A phenylalanine on one helix of the target, a bacterial SCP2 domain-containing protein, gathers framework, CDR1 and CDR3 side chains of the starting nanobody around its ring.

Target sequence: MAENVMRLLDRIPAVYAANDSLMRRARRARLTFLLEADQVGRLVTLDCGRLAIRAVSGPMDGWDFALRAKSEAWMDHWKEMPSPDASDILGMARYGRMRIEGNFLPLMQHLQIVKDIVALPRCAA

Starting nanobody: QVQLVETGGGLVQAGGSLRLSCATSGFPFDVFTMGWYRQAPGKERELVASITSGGSTEYADSVKGRFTISRDNAKNTISLEMNSLKPDDTAVYYCNIAGSNPRSRRNWGQGTQVTVSS

In silico complex, binder last:
Amino acid sequence: MAENVMRLLDRIPAVYAANDSLMRRARRARLTFLLEADQVGRLVTLDCGRLAIRAVSGPMDGWDFALRAKSEAWMDHWKEMPSPDASDILGMARYGRMRIEGNFLPLMQHLQIVKDIVALPRCAA
Amino acid sequence: QVQLVETGGGLVQAGGSLRLSCATSGFPFDVFTMGWYRQAPGKERELVASITSGGSTEYADSVKGRFTISRDNAKNTISLEMNSLKPDDTAVYYCNIAGSNPRSRRNWGQGTQVTVSS
Repeated sequence: MAENVMRLLDRIPAVYAANDSLMRRARRARLTFLLEADQVGRLVTLDCGRLAIRAVSGPMDGWDFALRAKSEAWMDHWKEMPSPDASDILGMARYGRMRIEGNFLPLMQHLQIVKDIVALPRCAA
Repeated sequence: QVQLVETGGGLVQAGGSLRLSCATSGFPFDVFTMGWYRQAPGKERELVASITSGGSTEYADSVKGRFTISRDNAKNTISLEMNSLKPDDTAVYYCNIAGSNPRSRRNWGQGTQVTVSS
């Protein structure tokens, strides 16, 4: 389950690079965030419009904020028609399908960009 | 301008109970996992309890079974019910969003002192 989520997350950089509108909107963002499914994680870095993703390599890794969910919740979010409690990451937190932790300010400053990046695997089917 | 105001601390004998409260403002409280931290003299802040937006809780082993965290999303508050208090529970208690940097002074309240005498 988590390996399927990680394979889909690993497609984000390619889908992002093909999205000129999103790249333009993200050009001023500088942040690192954790995406975790069932205790397996990926770090996403966004810097001057460049997006990279890598596996968490050790306890010295840091991030600004974390989005943590079970694999099935991530897979629901990426359906063509997600369940109402999985369509929006803030809603997922309110419905108990996601934990949002860490520094709220960079998340809120770039919220729509983060939502759009996190939704990119929907396009990579 | 995150604001975190902790209240309810005090001096209590071992075996006693206290209830801490934390009023929050300045962030979307209902979507974040919240936590209670404590800091004893000469030590780093440590997370002792956390509660998700949906109400799921986790506790440090040292307080499990004795402490209960709860939240009220309508009032933007979290609480910590502390029972069977021990001298080792003596610390300043702070609330914050879970995953906040425990060494940073940014975005922390003043805390509330809990002192447990033998």

That ring is Phe104 (numbering is sequential along each chain, with no antibody scheme). Nearby, binder Thr33 and Ala98 form backbone hydrogen bonds with target Ile100 and Gly102. All structures here are models, and every effect on binding is computed from them rather than measured. Each candidate is made from, and compared with, the template: the best design so far.

The P28R variant, modelled with the target, is seemingly a much weaker binder. In the template, CDR1 Pro28 rests against target Met108. With arginine the binder cannot be placed reliably, so there are no new contacts to read. A long, charged side chain may suit this hydrophobic spot poorly, or the loop may need rigidity. Proline stays.

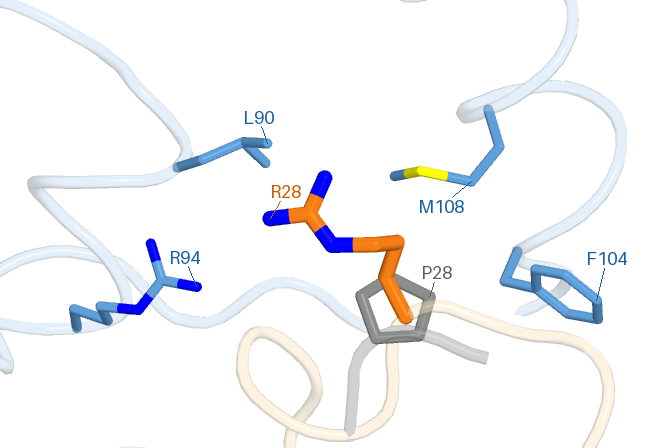
P28R with target Leu90, Arg94, Phe104 and Met108, showing the old side chain in gray, the new in orange and target residues in blue. Throughout, dashed lines are the polar contacts of just the one model drawn; the text follows the consensus of the predictions, so the two can differ.

The predicted effect of G99N is improved target engagement. CDR3 Gly99 only grazes target Gly102, whereas asparagine settles against it, plausibly filling a gap. Binder Ser100 gains a hydrogen bond to target Arg68 and binder Arg103 reaches target Met60, although binder Asp30 loses its packing with target Arg94. This candidate becomes the template.

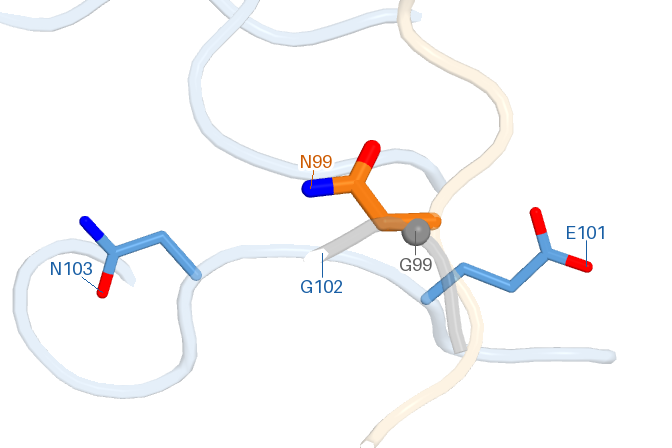
G99N beside target Glu101, Gly102 and Asn103.

If N101S is made, binding is expected to be far better. CDR3 Asn101 touches target Gly62 and Trp63 and hydrogen-bonds to the Trp63 backbone. Serine keeps the Trp63 interactions but lets go of Gly62, and binder Pro102 now meets target Asp61. The shorter side chain may let the loops nest more closely. Ser101 joins Asn99 in the template.

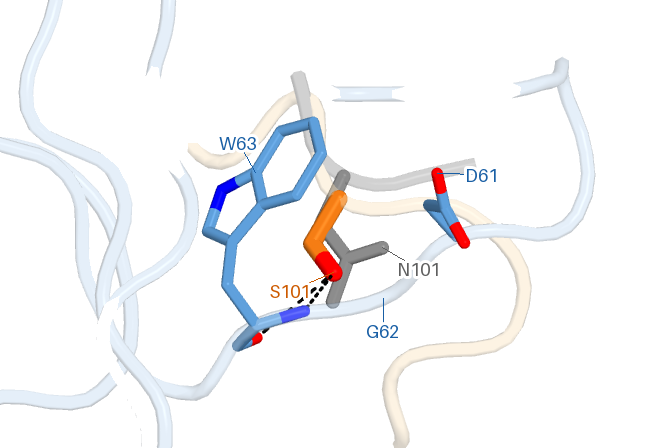
N101S beside target Asp61, Gly62 and Trp63.

Modelled in the complex, G54I appears to be a weaker binder. CDR2 Gly54 lies just within reach of target Ala93 and Gly96. Isoleucine presses on Gly96, and binder Ser53 gains a hydrogen bond to the Ala93 backbone, but binder Phe32 loses target Glu101. The added contacts may not repay the loss of glycine's flexibility, and the substitution is dropped.

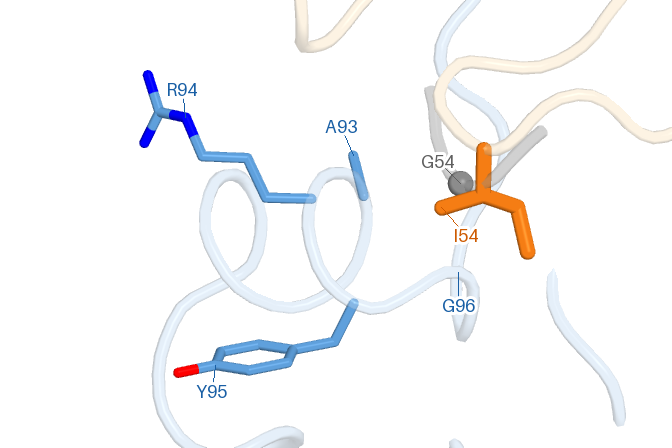
G54I with target Ala93, Arg94, Tyr95 and Gly96.

With R106Y, computed engagement is reduced relative to the template. Neither side chain at this CDR3 position holds a lasting contact with the target, so direct contacts do not explain the result. Binder Phe32 and Pro102 lose target Glu101 and Pro59 respectively, which suggests an indirect effect on loop shape. Arg106 stays.

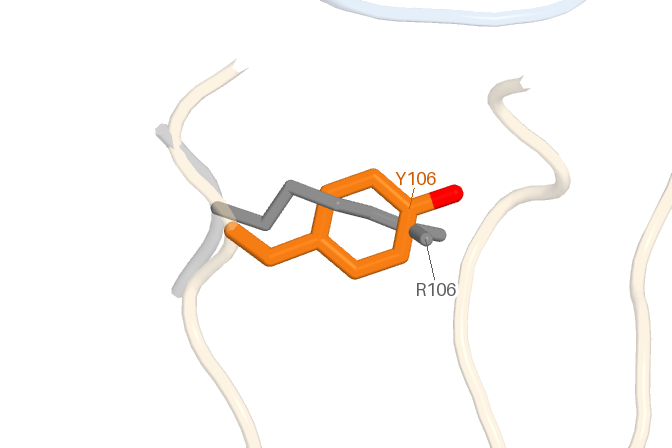
R106Y, with no target residue close enough to be drawn.

If T33L is made, predicted binding is far poorer. The CDR1 backbone keeps its hydrogen bond to target Ile100. Leucine leans on target Glu101, and binder Ser100 gains a backbone hydrogen bond to that glutamate, but binder Phe32 and Ala98 both lose contact with it. The larger side chain seems to displace its neighbours, and the template keeps threonine.

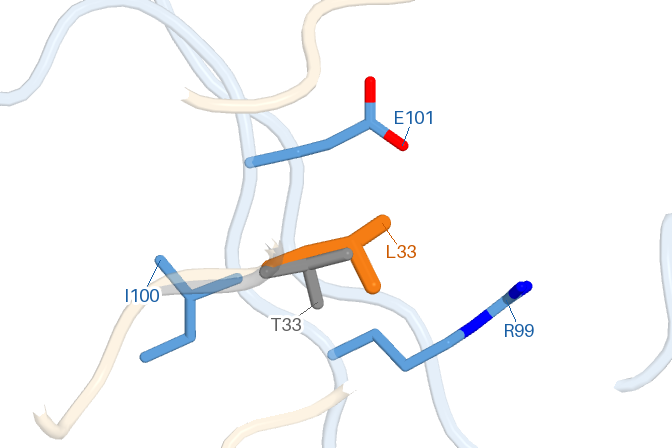
T33L against target Arg99, Ile100 and Glu101.

The modelled S101M variant looks like a much weaker binder. Methionine lies against target Gly62 and Trp63 but lacks serine's hydrogen bond to the Trp63 backbone. Binder Pro102 parts from target Asp61, and binder Phe32 from target Glu101. Added bulk and the missing hydroxyl may both contribute. Serine remains.

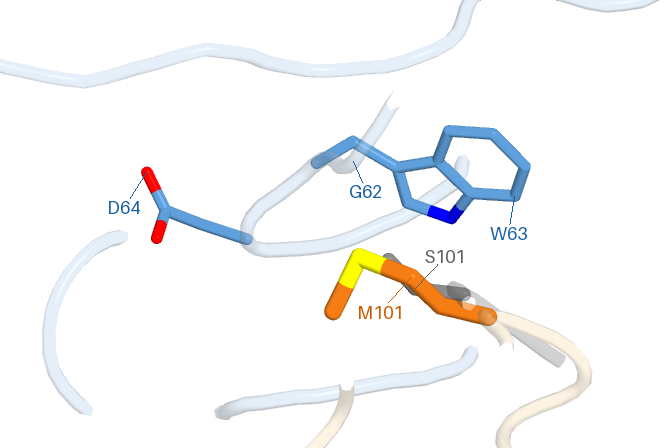
S101M with target Gly62, Trp63 and Asp64.

The computed effect of A98P is sharply reduced engagement. Like CDR3 Ala98, proline touches target Glu101 and keeps the backbone hydrogen bond with target Gly102. However, binder Ile97 shifts from target Phe104 onto Glu101 and Gly102, and binder Phe32 leaves Glu101. The constrained ring may distort the base of the loop, and this candidate is set aside.

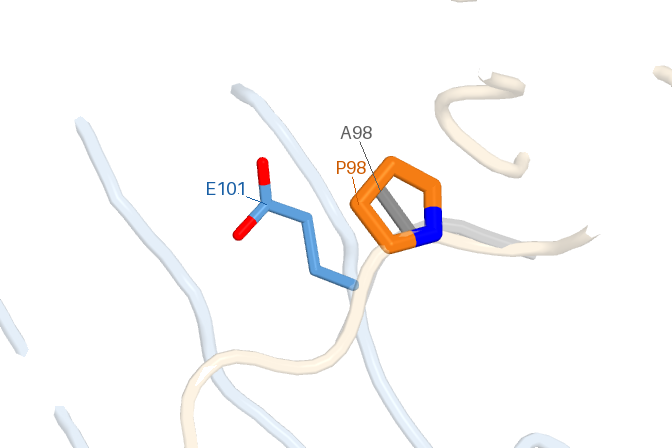
A98P beside target Glu101.

If P102W is made, binding is predicted to be poorer. CDR3 Pro102 sits against target Pro59, Asp61 and Trp63. Tryptophan instead covers target Asp61 and Gly62 and hydrogen-bonds to the backbone of Met60 and Asp61, while binder Arg103 gains target Gly62, Trp63 and Asp64. Binder Phe32 again loses target Glu101. Proline's fit and stiffness may be worth more than the new contacts, and it is retained.

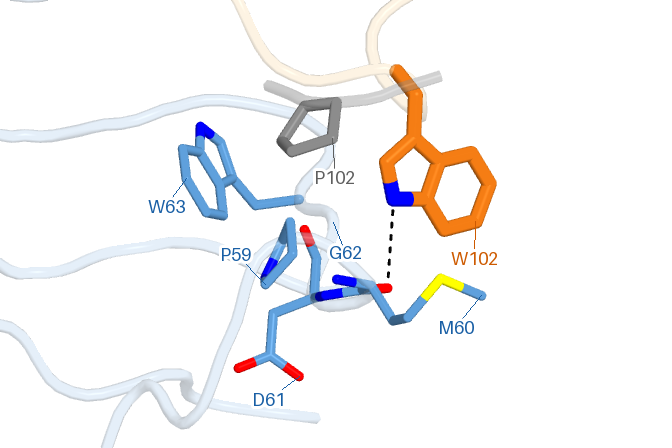
P102W along target Pro59, Met60, Asp61, Gly62 and Trp63.

The V31I variant, as modelled, is seemingly no different as a binder. CDR1 Val31 nestles against Leu90 and Arg94 on a target helix, and isoleucine keeps both while reaching target Ile100. There seems to be room for the extra carbon but little reward, so the template is unchanged.

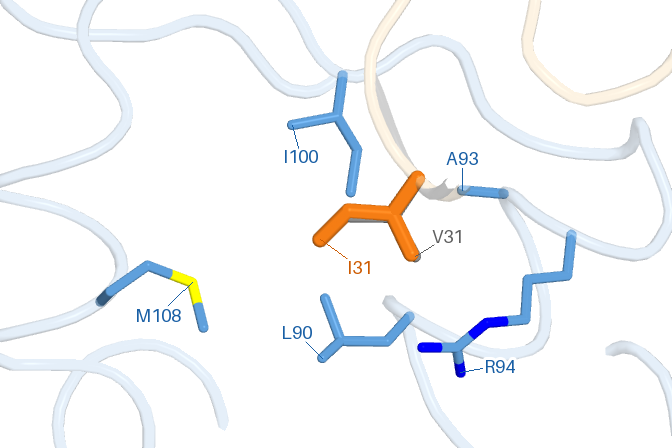
V31I among target Leu90, Ala93, Arg94, Ile100 and Met108.

With N99G, predicted engagement falls far below the template's. The restored glycine merely brushes target Glu101 and Gly102, giving up asparagine's firmer contact with the latter. Binder Phe32 and Ala98 lose Glu101, and binder Pro102 loses target Pro59. Binder Asn99 apparently helps seat the surrounding interface, and it is kept.

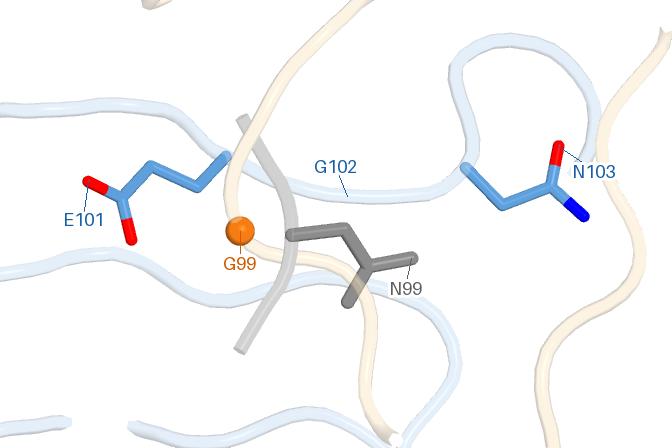
N99G beside target Glu101, Gly102 and Asn103.

If S101D is made, binding is expected to be much poorer. Aspartate preserves serine's packing and hydrogen bond with target Trp63, but also touches target Gly62, and binder Pro102 loses target Asp61. Asparagine and methionine show the same trade, pointing to size as the common problem. Repulsion from Asp61 could add to it here. The template keeps serine.

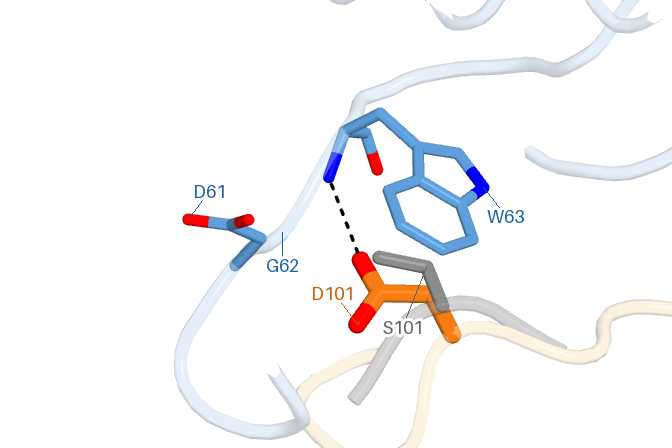
S101D beside target Asp61, Gly62 and Trp63.

In the modelled complex, D30Y seems a far weaker binder. CDR1 Asp30 forms a salt bridge with target Arg94, whereas uncharged tyrosine only skims target Leu90 and Arg94. Binder Val31 also trades Arg94 for target Ile100. Losing the charge pair is the likely cost, and aspartate stays.

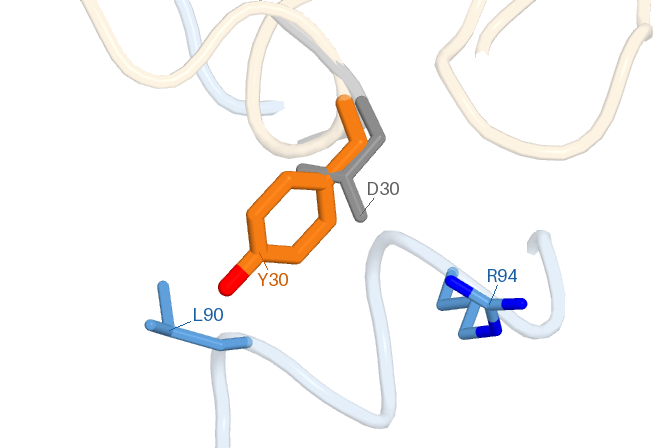
D30Y with target Leu90 and Arg94.

Together, N99G and S101D greatly reduce computed engagement. Glycine hardly reaches target Gly102, and aspartate now has no stable partner in place of target Trp63. Binder Ser100 loses its hydrogen bond to target Arg68, and binder Phe32 and Pro102 leave target Glu101 and Pro59. Binder Asp30 regains packing with target Arg94, but CDR3 appears to loosen. Neither substitution is kept.

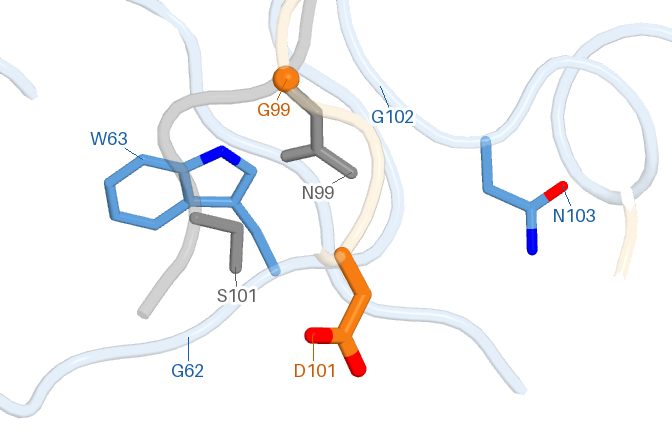
N99G and S101D with target Gly62, Trp63, Gly102 and Asn103.

If T52D and A98V are both made, binding is predicted to be better. In CDR2, aspartate keeps threonine's packing against target Arg99 and adds a salt bridge to it. In CDR3, valine preserves alanine's contact with target Glu101 and its backbone hydrogen bond with target Gly102. The new charge pair is a plausible contributor, but neither substitution is tested alone, so credit cannot be assigned. Both are carried forward.

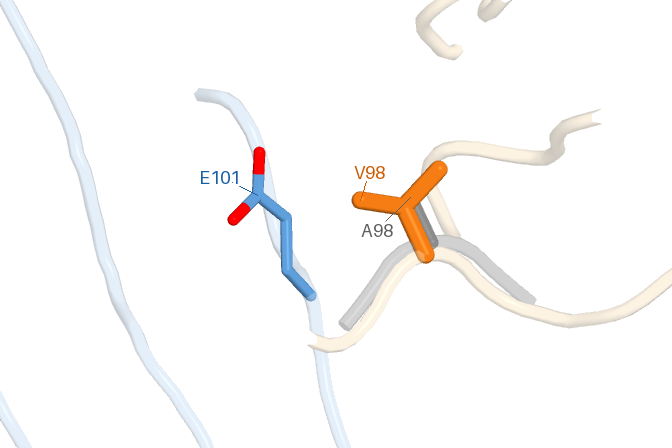
A98V beside target Glu101.

The best design overall carries T52D, A98V, G99N and N101S, and is predicted to bind far better than the starting nanobody, with a confidently modelled interface.

Final nanobody: QVQLVETGGGLVQAGGSLRLSCATSGFPFDVFTMGWYRQAPGKERELVASIDSGGSTEYADSVKGRFTISRDNAKNTISLEMNSLKPDDTAVYYCNIVNSSPRSRRNWGQGTQVTVSS

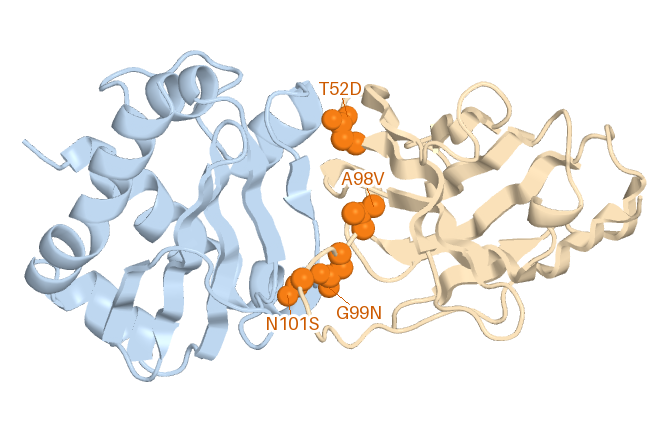
The whole final complex, with the target pale blue, the binder pale orange and side chains that differ from the start as orange spheres.

The predictions favor a binder that covers the target's Phe104 and Met108 patch with nonpolar side chains, here Val2, Phe27, Pro28 and Phe32, with valine or isoleucine at position 31 against target Leu90. Binder positions 33 and 98 supply backbone hydrogen bonds and suit compact side chains: threonine at the first, alanine or valine at the second. Aspartate at binder position 30 pairs with target Arg94, and another at 52 pairs with target Arg99, though that one is supported only alongside binder Val98. In CDR3, the models prefer asparagine at 99 against target Gly102, a small serine at 101 hydrogen-bonded to the backbone of target Trp63, and proline at 102.

On the binder, they disfavor arginine at 28, tyrosine at 30 or 106, proline at 98, glycine at 99, and the bulkier replacements tried at 33, 54, 101 and 102, even where those add contacts.